Student: The target is the antirestriction protein from Aeromonas veronii.

Target sequence: MLSIRGGSWEYCEDSLTGTWYMRPVDTSQSIHIAVFGNFFDEKVSPDAAGVIVTLFALNTLCYRFQNEPKVFEAFERLKEFAAKHQEGGAIYRAID

Starting nanobody: QVQLQESGGGLVQAGGSLRLSCAASGTNLSDNIVGWYRQAPGKERELVAGILSATVTLYADSVKSRFTISRDNAKNTVYLQMNSLKPEDTAVYYCAALDFAAGGEEYWGQGTQVTVSS

In silico complex, binder last:
């Protein structure tokens, strides 16, 4: 996993697949994430938090740029990455 | 030109409440991940809370249940409601926004001081 730091969020990329996401730079502690409507309110690692937040951001961009296959492809790749993640259960419950 | 302006800091007794505001111009905060960060003297800056859209919020473990982040899209403003304040919450609080629609540009406010006395 290739990680590029900047400010409050860092860019993470799987160089083999081009899957990417942003995660909080402060990785020392768990993060509580709440998703209204999904009844998700759990503590996750900063990495899982980054995957969840990026999935919601990409979903927003998909609606805005609905004719942009690169945005949809990035979203689908990150969902596949999430399915194999150590915290994949929590991630999929958050985005359900 | 994007600008973020924090307000609402000040001196408050332990157990008290404050509401911080982060008003934005030059970008729509609904297109951003918006976070509150704090830095106490001699300490590294740390994430306090974050919001993406109306539906996703994040909290550091130390402030969960005491602090609430929210957004008012009509005012292009993000709020941090801070309840049950403790002396260890004393810090400069910064608002920061990451604009996903503009290629990940990141913007910071100048900070607002929060001081919690016993």
């Amino acid at each position: 996993m290739l990680s590029i730091r900047g400010g409050s969020w860092e860019y993470c990329e799987d160089s083999l697949t081009g899957t990417w996401y942003m995660r909080p730079v402060d990785t020392s502690q768990s993060i509580h994430i709440a998703v209204f409507g999904n009844f998700f309110d759990e503590k996750v690692s900063p990495d899982a938090a980054g995957v969840i937040v990026t999935l919601f951001a990409l979903n927003t961009l998909c609606y805005r740029f609905q004719n942009e296959p690169k945005v949809f492809e990035a979203f689908e790749r990150l969902k596949e990455f999430a399915a194999k993640h150590q915290e994949g259960g929590a991630i999929y419950r958050a985005i359900d | 030109q994007v600008q973020l302006q924090e307000s609402g800091g000040g001196l408050v007794q332990a157990g008290g409440s404050l509401r911080l505001s982060c008003a934005a111009s030059g970008t729509n905060l609904s297109d951003n991940i918006v976070g509150w960060y704090r830095q106490a003297p001699g300490k590294e800056r740390e994430l306090v809370a974050g919001i993406l859209s109306a539906t996703v919020t994040l909290y550091a473990d130390s402030v969960k249940s005491r602090f609430t982040i929210s957004r008012d899209n009509a005012k292009n403003t993000v709020y941090l409601q801070m309840n049950s304040l403790k002396p260890e919450d004393t810090a400069v609080y910064y608002c920061a926004a990451l604009d996903f629609a503009a290629g990940g540009e990141e913007y910071w406010g100048q900070g607002t001081q929060v001081t919690v006395s016993s």

All structures and outcomes here are computed predictions, not experimental measurements.

If we swap in F100M, is the binder predicted to hold onto the target any differently?

Tutor: Yes, it loses hold in the prediction. F100, in the binder's CDR3 loop, rests against target A57 and L61. Methionine instead meets target W9, M22, V53, T54 and A57, but the whole nanobody sits differently. The aromatic ring may help set the original placement. The starting design remains the parent.

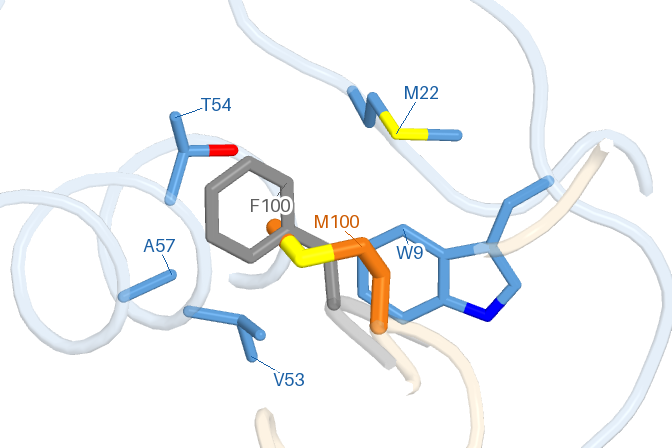
F100M with the old binder laid onto the new pose, showing the old side chain in gray, the new one in orange, and target W9, M22, V53, T54 and A57 in blue. Throughout, dashed lines are the polar contacts of just the one model drawn; a bond that most other predictions lack is treated as absent in the text.

Student: Is the predicted effect of I33P on affinity positive, negative, or null?

Tutor: Strongly negative. The binder's I33, in CDR1, nestles against target W9 and V53, and with proline no reliable pose emerges. Proline probably both spoils that hydrophobic fit and constrains the backbone.

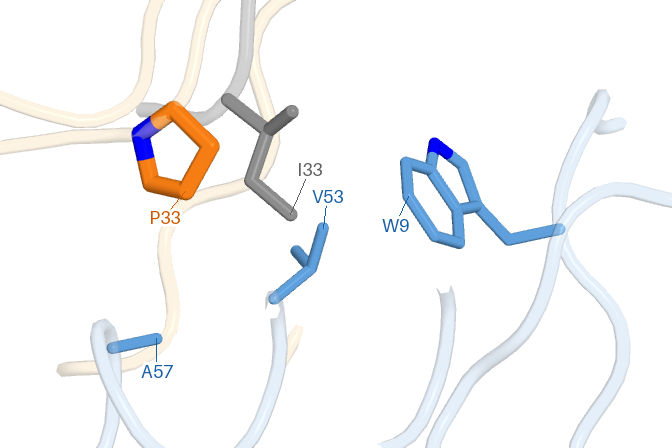
I33P beside target W9, V53 and A57.

Student: Tell me plainly whether E106V helps or harms predicted binding.

Tutor: It harms it. CDR3's E106 lies against target G7 and hydrogen-bonds to the backbone and side chain of target S8. Valine only grazes S8. Elsewhere, binder V56 gains target V35 and binder L58 loses target V53, but the missing hydrogen bonds are the likeliest cause.

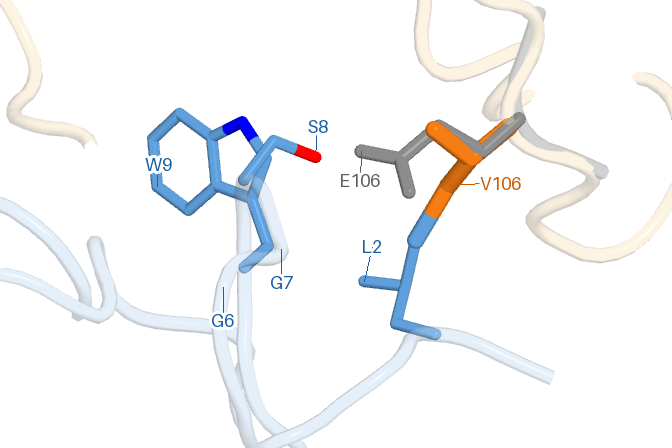
E106V near target G6, G7, S8 and W9.

Student: Does V56I change the modelled hold?

Tutor: Yes, it is far weaker. The binder's V56, in CDR2, touches target F56, while the isoleucine variant cannot be placed with confidence. Only a methylene is added, which suggests a tight space.

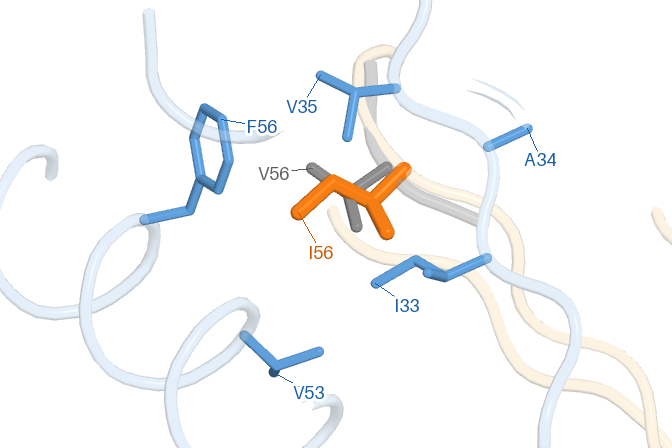
V56I among target I33, A34, V35, V53 and F56.

Student: And is the computed effect of V56Y positive, negative, or null?

Tutor: Negative. The binder adopts another pose, with tyrosine against target Y11 and W20 instead of F56. The ring presumably does not fit where valine sits.

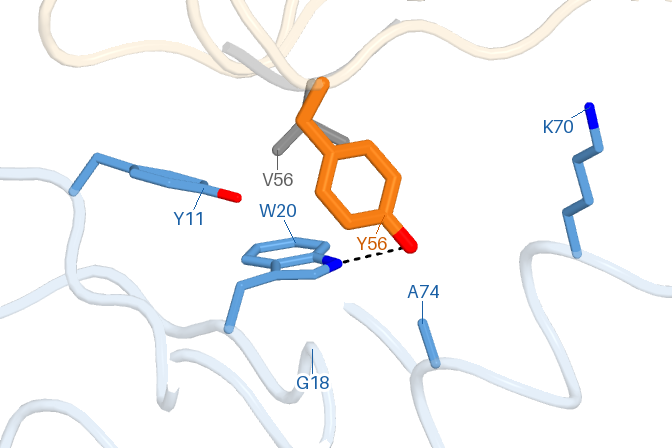
V56Y near target Y11 and W20, with the old binder laid onto the new pose.

Student: Is T55G expected to help or harm binding?

Tutor: It helps, and this variant becomes the parent. Glycine keeps threonine's backbone hydrogen bond from CDR2 to target F36, and neighboring binder V56 gains contact with target V35. Removing the side chain may let the loop settle more comfortably.

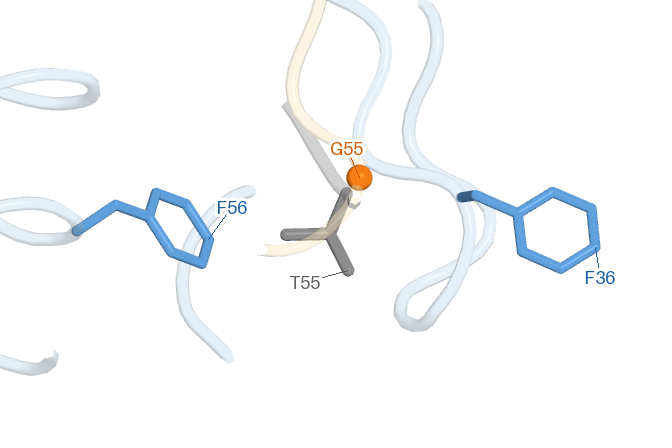
T55G beside target F36 and F56.

Student: With D31E, does the predicted grip differ?

Tutor: Not really, so the parent stays. Either acid at this CDR1 position forms a salt bridge with target R64, suggesting that charge matters more than length. Binder Y37 gains hydrogen bonds to target S8 and W9, without evident benefit.

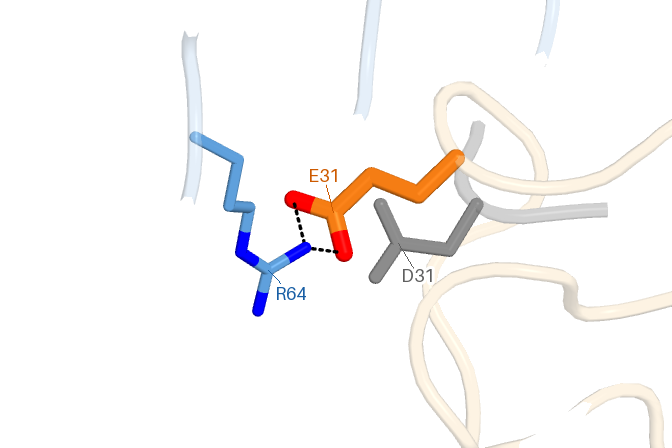
D31E with target R64.

Student: On this parent, which way does V56Y move predicted affinity?

Tutor: Sharply down. The binder's valine fits against target V35 and F56, whereas tyrosine leaves no trustworthy pose. The glycine next door apparently does not make room for a ring.

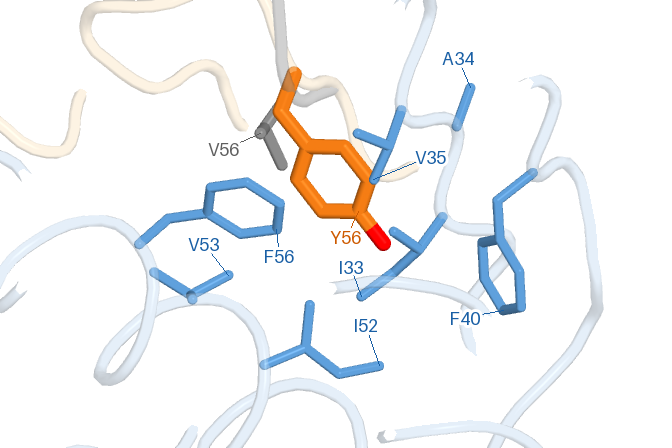
The V56Y variant laid onto the earlier design's pose, near target I33, V35, V53 and F56.

Student: Does Y59E help or harm modelled binding?

Tutor: Neither, really. This CDR2 position bonds to target H32 backbone to backbone, which glutamate also does, so the side chain seems secondary. Binder Y37 gains a hydrogen bond to target S8, and binder L52 loses target V53. Tyrosine stays.

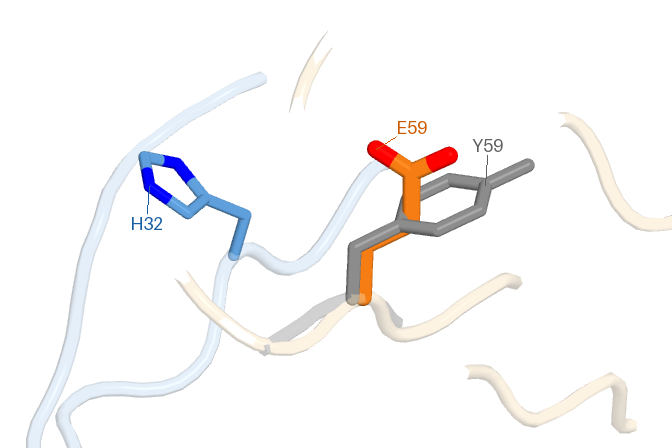
Y59E next to target H32.

Student: If we swap in L98V, is the hold expected to change?

Tutor: No, it is about the same. Both leucine and the shorter valine reach from CDR3 to target W9 and M22, so either hydrophobic group seems adequate. Binder Y37 adds a hydrogen bond to target W9, but the mutation is not kept.

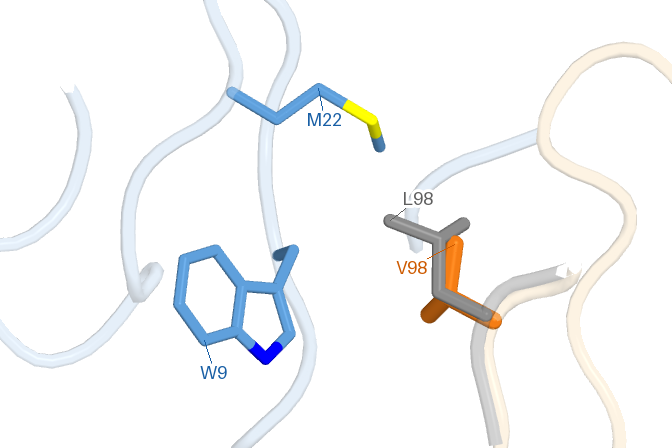
L98V with target W9 and M22.

Student: Is the effect of T57F on computed affinity positive, negative, or null?

Tutor: Positive, so it joins T55G in the parent. This CDR2 residue keeps its backbone hydrogen bond to target A34, and the new ring also lies against that alanine. Covering a small nonpolar side chain on the target's strand plausibly explains the gain. Meanwhile, binder Y37 gains a hydrogen bond to target S8, and binder L52 leaves target V53.

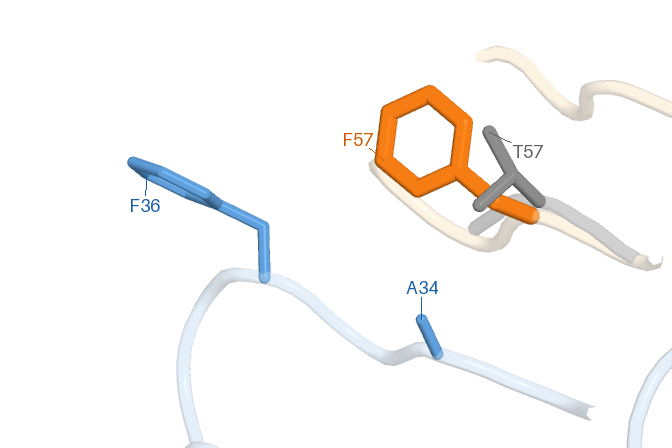
T57F beside target A34 and F36.

Student: With that ring in place, does D31E help or harm predicted binding?

Tutor: Again neither, and aspartate stays. Glutamate retains the salt bridge and also leans on target R64. Binder L52 regains target V53, binder A54 loses target F56, and binder E46 approaches the like-charged target D26.

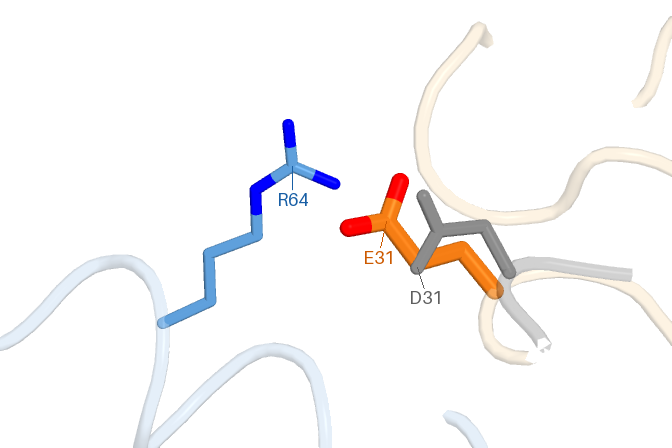
D31E alongside target R64.

Student: Does E105A alter the modelled grip?

Tutor: Not really. Neither glutamate nor alanine at this CDR3 position touches the target consistently. Binder S62 gains hydrogen bonds to target Q29, while binder L98 loses target M22 and binder E46 nears target D26. The parent is unchanged.

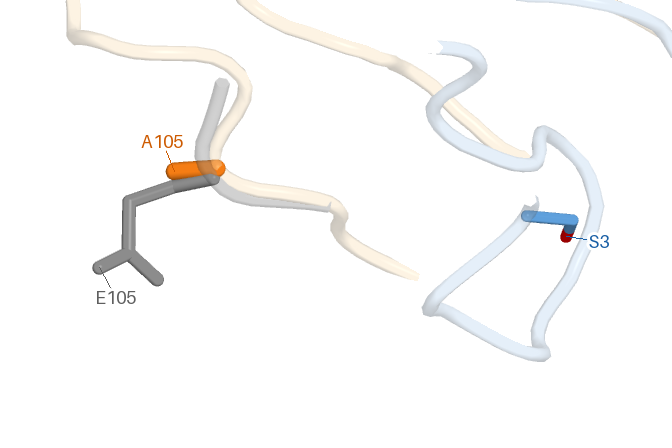
E105A with target S3.

Student: What is the predicted effect of G55R on affinity?

Tutor: Negative, so glycine stays. Arginine keeps the backbone bond to target F36 and even adds another hydrogen bond to that backbone, while binder Y37 gains one to target W9. However, binder A54 and L98 lose target F56 and M22, respectively. Since glycine beats both threonine and arginine, its small size or backbone freedom probably matters more than extra bonds.

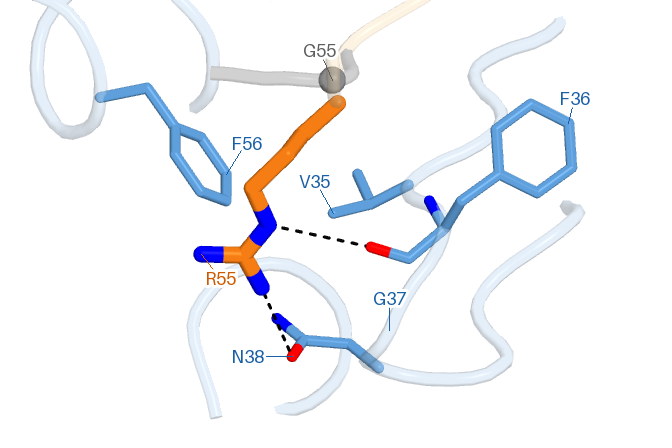
G55R near target V35, F36, G37, N38 and F56.

Student: Plainly, is E105D expected to help or harm binding?

Tutor: Neither, and it is not carried forward. Aspartate, like glutamate, finds no lasting partner, and binder E46 again sits near target D26. This position seems to contribute little.

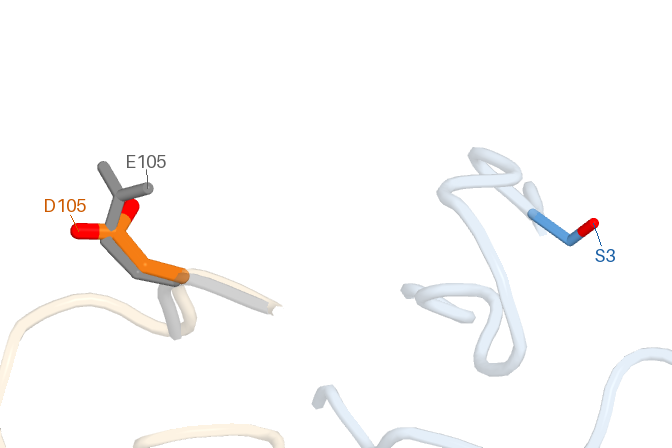
E105D with target S3.

Student: If we swap in L58W, does the predicted hold change?

Tutor: Yes, the modelled binder holds on better, and the mutation is kept. CDR2's leucine contacts target I31, I33 and V53. Tryptophan keeps these and also reaches target W9, probably filling the hydrophobic patch more completely. Binder L47 gains packing and a backbone hydrogen bond with target D26, although binder E46 nears that same acid and binder A54 loses target F56.

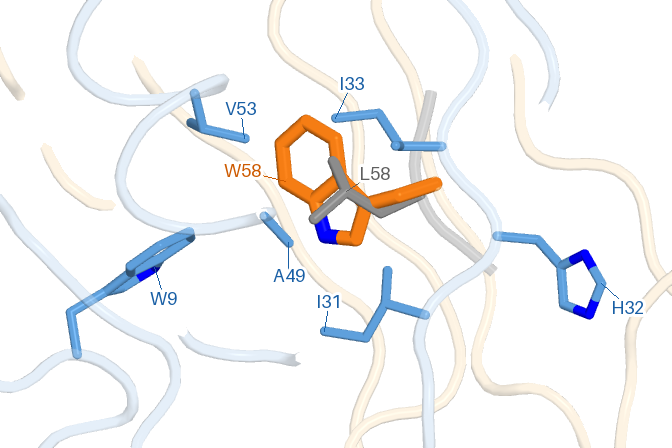
L58W among target W9, I31, I33 and V53.

Student: Which design comes out best overall?

Tutor: T55G/T57F/L58W, which is predicted to bind far better than the start and has a confidently modelled interface.

Its sequence: QVQLQESGGGLVQAGGSLRLSCAASGTNLSDNIVGWYRQAPGKERELVAGILSAGVFWYADSVKSRFTISRDNAKNTVYLQMNSLKPEDTAVYYCAALDFAAGGEEYWGQGTQVTVSS

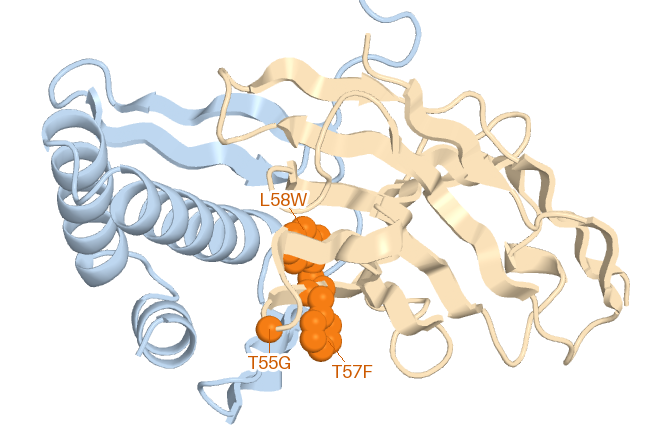
The whole final complex, with the target pale blue, the binder pale orange, and the side chains changed by T55G/T57F/L58W as orange spheres.

Student: So what does this target want from a binder?

Tutor: The predictions favor a CDR2 running along the target's strand, with binder positions 55, 57 and 59 bonded to the backbones of target F36, A34 and H32. Within CDR2, they prefer glycine at 55, compact valine at 56, phenylalanine at 57 and tryptophan at 58.

Around that core, they favor retaining the binder's hydrophobic I33 against target W9 and V53, its aromatic F100 against the target helix, and its E106 hydrogen-bonded to target S8. They accept either acid at binder 31, leucine or valine at 98, and the substitutions tried at 59 and 105.

They argue against proline at binder 33, arginine at 55, extra bulk at 56, methionine at 100 and valine at 106. Larger side chains appear to pay only where there is nonpolar surface to cover and room to reach it.